The target is a UspA domain-containing protein.

Target sequence: MYETILVATDGSEPANRAVDYAVDLASTFDAELCAISVVDIRRYGDTMLSGDTSIVGDLERRGTELLEDAQTRTGVDVSTELRRGRPHEEIARFAEESDADLIVVGNRGLGSSAEIGSTAERVVRYVDRPVLTV

Starting minibinder sequence: MSEKSKKLLMKIFDIVTGDLKMKTPMGFLYTKNFLKIIKWFFKYFRIDDEKIKSFAREVLEETKEGLKKVNVEEKLRKEILEIIKEIEELIAAN

Computed backbone of the complex, before any changes:
């Protein structure tokens, strides 16, 4: 039990690739796997204040389902965590709480001119732990 | 090392080296991060495969050469060189 891998997912298709890599790493190197999903409150602030949580609930359920499916597929035991806030801040906070040795995130920015995966870039800048962007 | 481990490590190294952009200061931030990933693997796992070690050494030399060609902030330059030295020692140890 010595190494912990943290994967960040928002339930999106790009995050599926990150989860697959994290599961392969944990299985291959016998590491523990933790998964975090962060609902970005800047996108859903008014919706959350209105008490309509169907969108947030759907995102949370999808994230949980993806991790459960990956766990079933590989037999890796995955601890899951759901947070609300700025993704890079909550990812960094949970990495500290779980003492994660490697953080895995989806990388959409290198193939795009708009944003180089701003969450991935911010995580790389914000933490001093290794961050695998896939 | 198992064959599965070797294949996965090479796959990861191929992915992250595809992102090495040692032509700008931002590219060196990503390079520092990739070096931390290499360091983590060599520090906590026994990596005795010579192809993987050789690949890592090539990345280290390419990074050193890139640092000579680009004006990188001195703090970042020092951090990268320190990580490189640590990885060289880890590779030599196994």

All structures and binding outcomes described here are computed, not measured.

## Step 1: I37Y and W40R

The binder edits I37Y and W40R, both in helix 2, make binding far less likely by the model. I37 originally packs against target P130, V131 and L132, and W40 against target E3, I5, D101 and L102. The variant cannot be placed reliably, perhaps because tyrosine crowds a snug nonpolar site. The starting design remains the template, the running best on which each step builds.

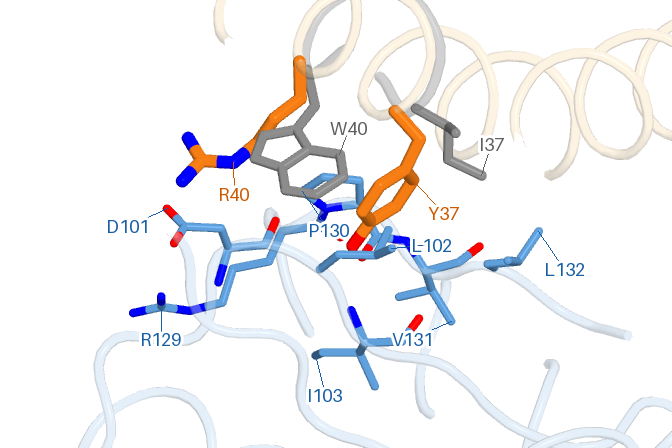
I37Y and W40R overlaid on the template's pose near target L102, P130 and L132, with old side chains gray, new ones orange and target residues blue. Each close-up shows one of several predicted models, with close polar atoms joined by dashes; the text counts only contacts that most of the models share.

## Step 2: K4R and L9F

With K4R and L9F in helix 1, the model finds the design less likely to bind. R4 keeps the hydrogen bond to target S27 and trades packing on T28 for a salt bridge with D24. F9, however, loses leucine's contact with target F29, and binder M26 and Y30 release target R125 and I116. These losses appear to outweigh the new charge pair.

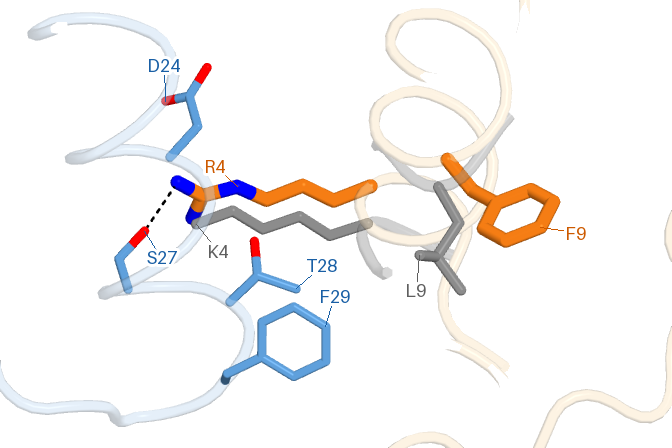
K4R and L9F beside target D24, S27, T28 and F29.

## Step 3: K11Q and I15M

K11Q and I15M in helix 1 lower the predicted likelihood of binding. Both positions still touch target Y21, and the longer methionine also reaches V134. The binder shifts, gaining a salt bridge from its D19 to target R108, but its L8 leaves target T28 and its I12 leaves target L25 and L132. Neither edit is kept.

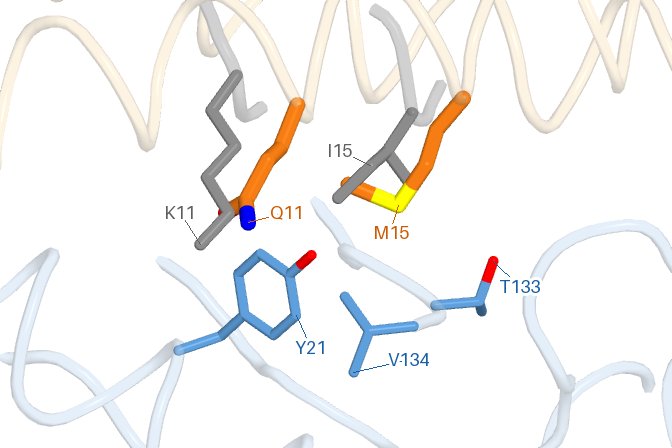
K11Q and I15M with target Y21, T133 and V134.

## Step 4: Y30S and F41V

Y30S and F41V in helix 2 give a design that the model rates less likely to bind. In the template, Y30 rests on target I116, and F41 on target L25 and F29. Neither smaller replacement holds a lasting contact, which suggests that they are too short to reach these hydrophobic surfaces.

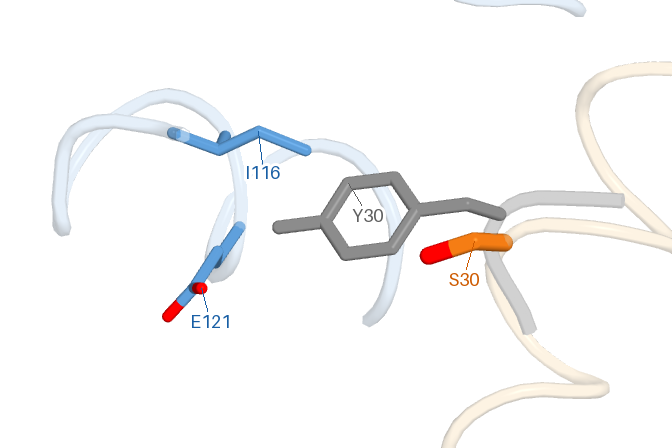
Y30S near target I116 and E121.

## Step 5: K11W and N33I

By the model, binding is much less likely after K11W in helix 1 and N33I in helix 2. K11 normally lies against target Y21, while N33 touches target V124 and V131 and hydrogen-bonds to the V131 backbone. No dependable complex emerges. Isoleucine's side chain cannot make that bond, a plausible cause, although the bulky tryptophan may contribute.

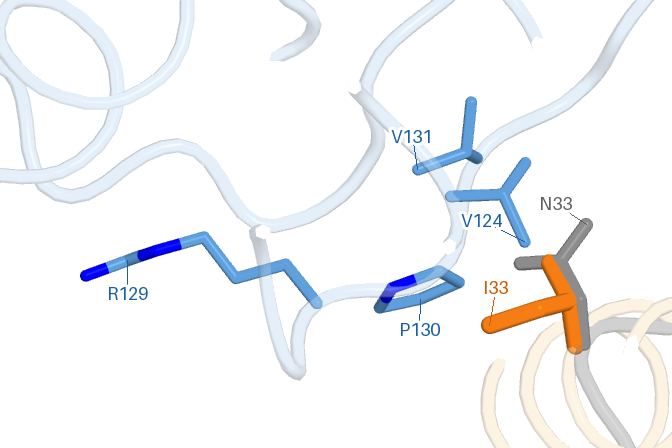
N33I superimposed on the template's pose, with target V124, P130 and V131.

## Step 6: Y30W and K36E

The helix 2 edits Y30W and K36E reduce the modelled chance of binding. Position 30 moves from target I116 to V124, and E36 loses lysine's packing against target P130, possibly because glutamate has a shorter nonpolar stem. The binder also shifts, with the same helix 1 losses as in step 3. The template stands.

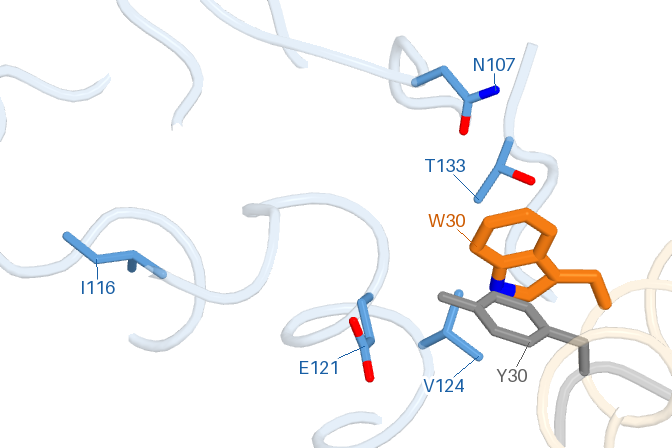
Y30W among target I116, E121, V124 and T133.

## Step 7: L8H and I37L

Combining L8H in helix 1 with I37L in helix 2 leaves the design far less likely to bind, according to the model. In the template, L8 sits against target D24, L25 and T28, and I37 against target P130 to L132. The variant's placement is uncertain, but histidine's polarity or leucine's different branching could spoil either fit.

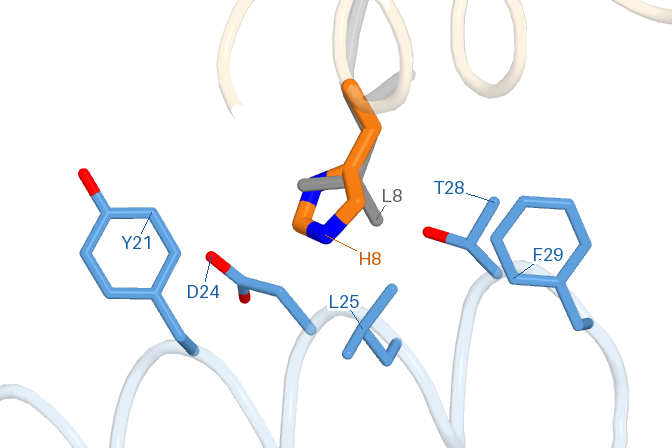
L8H beside target Y21, D24, L25 and T28.

## Step 8: L9W and K11V

The predicted chance of binding falls sharply with L9W and K11V in helix 1. The original residues touch target F29 and Y21, respectively, and the variant has no trustworthy pose. Tryptophan may be too large for position 9, where phenylalanine also loses contact, and valine may be too short to lie along the tyrosine ring.

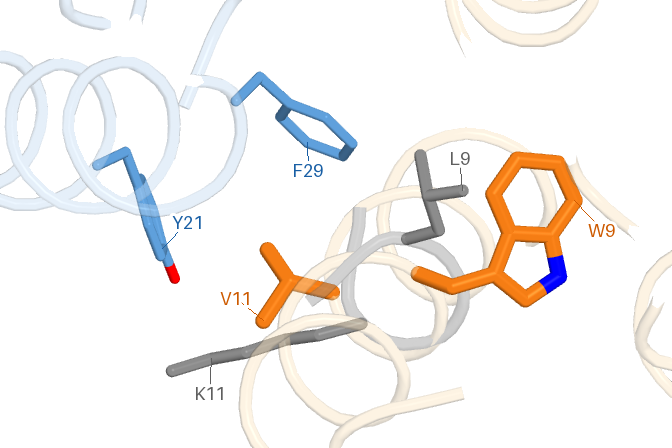
L9W and K11V with target F29 and Y21.

## Step 9: V16M and N33F

V16M in helix 1 and N33F in helix 2 make the design much less likely to bind in the model. V16 only grazes target L132, whereas N33 bonds to the target backbone at V131. The new contacts cannot be resolved, but as in step 5, a larger nonpolar residue at position 33 is a reasonable suspect.

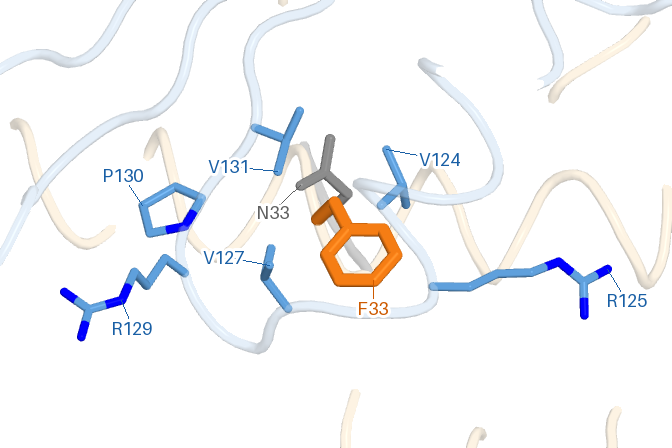
N33F overlaid on the template's pose near target V124, R125, V127 and V131.

## Step 10: S5N and L9F

For S5N with L9F in helix 1, the model judges binding far less likely. Both original residues pack against target F29. N5 merely brushes target T28, and F9 has no stable partner. The drop exceeds that of step 2, which shares L9F, so either S5N adds harm or K4R softens it.

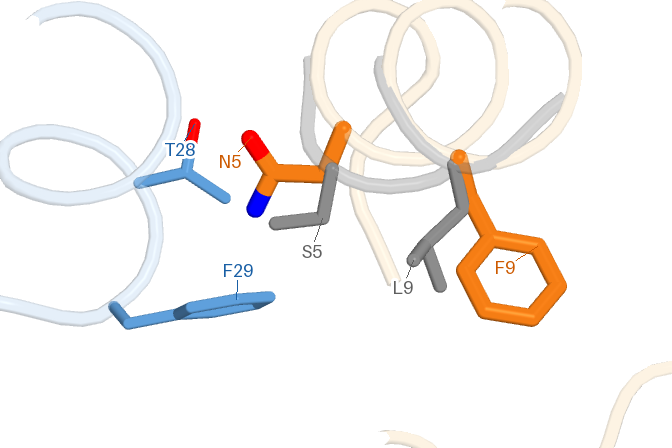
S5N and L9F next to target T28 and F29.

## Step 11: L9F and N33F

Pairing L9F with N33F greatly lowers the modelled likelihood of binding. The edits replace the leucine touching target F29 and the asparagine bonded to target V131, and no convincing arrangement is found. This agrees with earlier steps containing either edit, without separating their effects. The starting design is still the template.

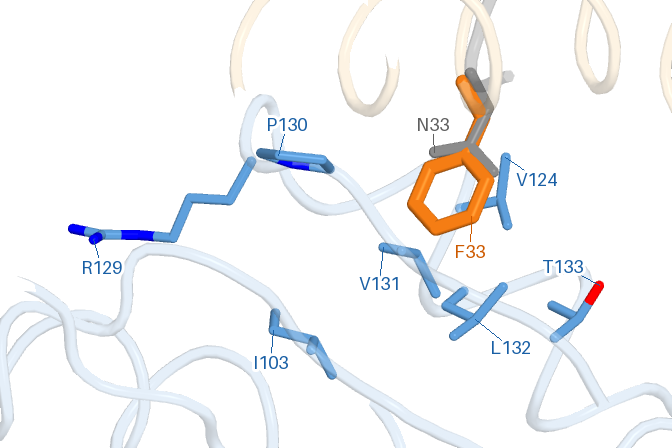
N33F laid over the template's pose beside target I103, V124, V131 and L132.

## Step 12: D19E and M26F

After D19E in helix 1 and M26F in helix 2, the design is about as likely to bind as the template, by the model. D19 skims target N107, while the longer E19 hydrogen-bonds to target T133. F26 packs against target R125, as methionine does. The added bond brings no evident net benefit, and neither edit is carried forward.

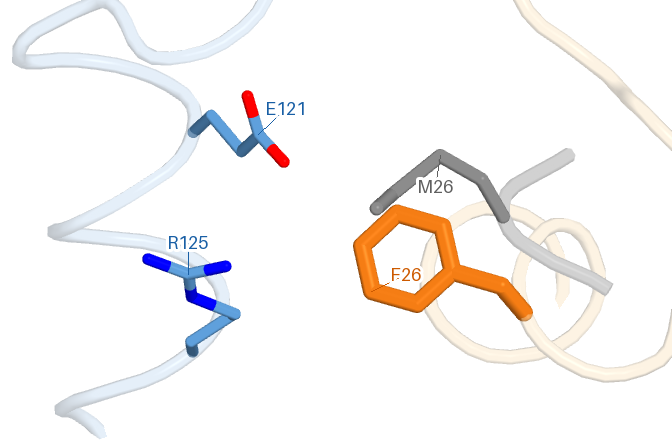
M26F beside target E121 and R125.

## Step 13: N33S and W40E

With N33S and W40E in helix 2, the model finds the design more likely to bind. The smaller S33 preserves the bond to the target V131 backbone and packs on P130 in place of V124. Position 40 leaves target E3, I5, D101 and L102, instead hydrogen-bonding to the M1 backbone and touching Y2 and F29. As the binder shifts, its K4 forms a salt bridge with target D24 and its S5 bonds to target T28.

The helix 1 packing lost in steps 3 and 6 is lost here too, so that loss alone does not decide the outcome. The new polar contacts may compensate, though neither edit can be credited separately. This variant becomes the template.

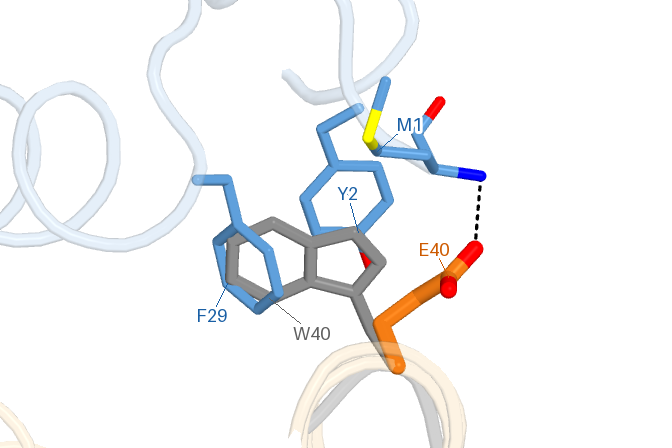
W40E with target M1, Y2 and F29, the previous binder overlaid on the new pose.

## Step 14: K36Y and F45N

K36Y in helix 2 and F45N in the following loop make predicted binding far less likely than for the new template. Y36 retains the contact with target P130, but N45 loses phenylalanine's packing on target T28, and binder S5 also stops packing there. Reduced nonpolar cover at T28 may explain the decline. Both edits are dropped.

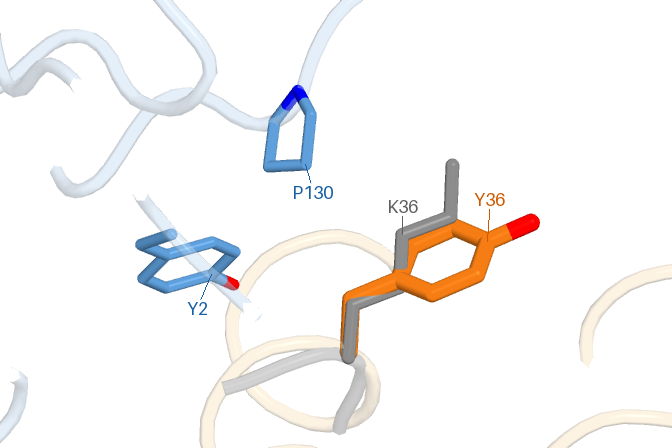
K36Y near target Y2 and P130.

## Step 15: L8Q and I12A

The model rates a design carrying L8Q and I12A in helix 1 much less likely to bind. In this template, L8 nestles against target Y21, D24 and L25, while I12 only grazes L25. The variant cannot be positioned with confidence. Together with step 7, this suggests that position 8 needs a hydrophobic side chain, although shrinking I12 may also matter.

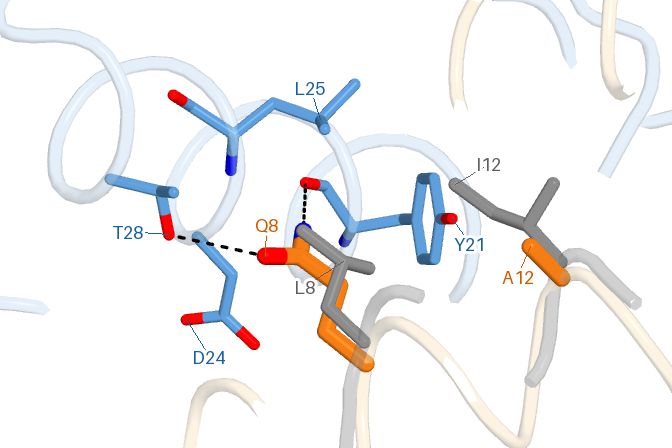
L8Q and I12A with target Y21, D24, L25 and T28.

## Step 16: Y30M and F34H

Y30M and F34H in helix 2 raise the predicted likelihood of binding. Position 30 moves from target V124 and T133 to I116. H34 keeps phenylalanine's packing on target L132 and adds hydrogen bonds to the V131 and T133 backbone and the T133 side chain. A ring bearing polar nitrogens plausibly suits this strand, offsetting packing lost by binder S33 and I37, but the methionine may share the credit. Both edits enter the template.

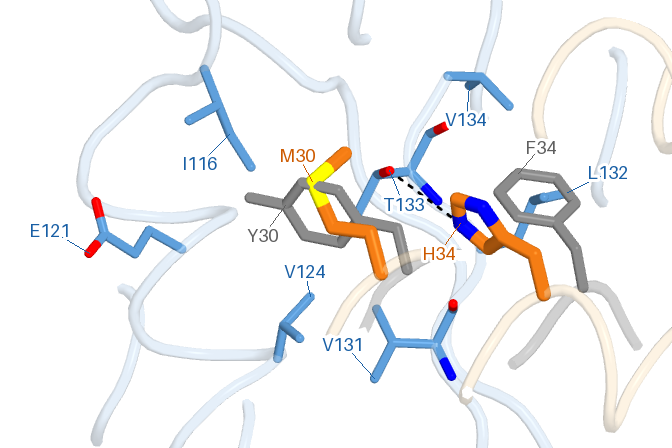
Y30M and F34H with target I116, V131, L132 and T133.

## Step 17: I15M and L29K

Binding becomes less likely, by the model, with I15M in helix 1 and L29K in helix 2. M15 keeps target Y21 and adds L132 and V134. K29 scarcely reaches target V124 and R125, where leucine packs, perhaps because the arginine repels it. Binder H34 also loses its bond to the target V131 backbone. The template is unchanged.

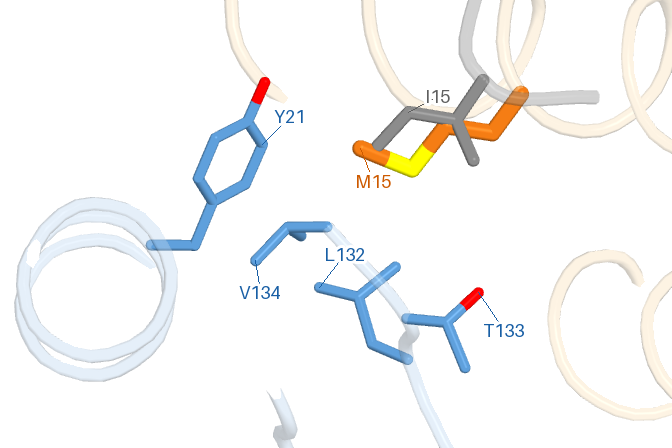
I15M beside target Y21, L132 and V134.

## What the target wants from a binder

The best design overall comes from step 16. It carries Y30M, N33S, F34H and W40E, and by the model is far more likely to bind than the start.

Final sequence: MSEKSKKLLMKIFDIVTGDLKMKTPMGFLMTKSHLKIIKEFFKYFRIDDEKIKSFAREVLEETKEGLKKVNVEEKLRKEILEIIKEIEELIAAN

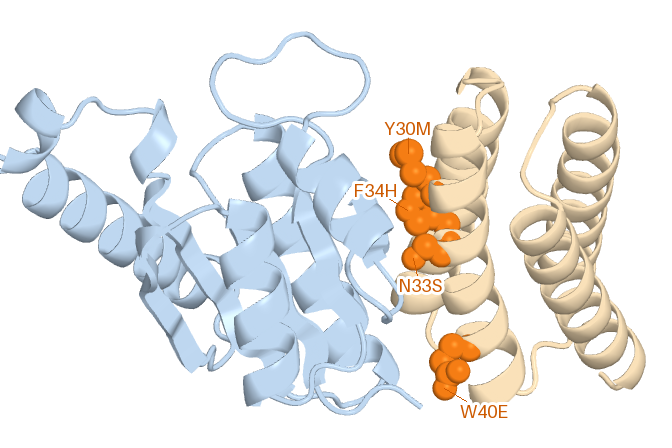
The final complex, with the target pale blue, the binder pale orange and side chains that differ from the start as orange spheres.

The predictions favor hydrophobic packing around well-placed hydrogen bonds, although paired edits make each single-position preference an inference. Along the target's V131 to T133 strand, they favor a small polar residue at binder position 33, a hydrogen-bonding ring at 34 and isoleucine at 37. Against the target helix spanning Y21 to F29, they favor leucines at binder positions 8 and 9, a small serine at 5 and aromatic rings at 41 and 45. Nonpolar binder L29 and M30 cover target V124 and I116, while binder K4 and E40 make polar contacts with target D24 and the M1 backbone.

The predictions disfavor variants with bulky nonpolar residues at binder position 33, aromatics at 9, polar residues at 8, lysine at 29, or smaller side chains at 41 and 45. An added salt bridge or hydrogen bond does not by itself ensure better predicted binding, particularly when existing packing is lost.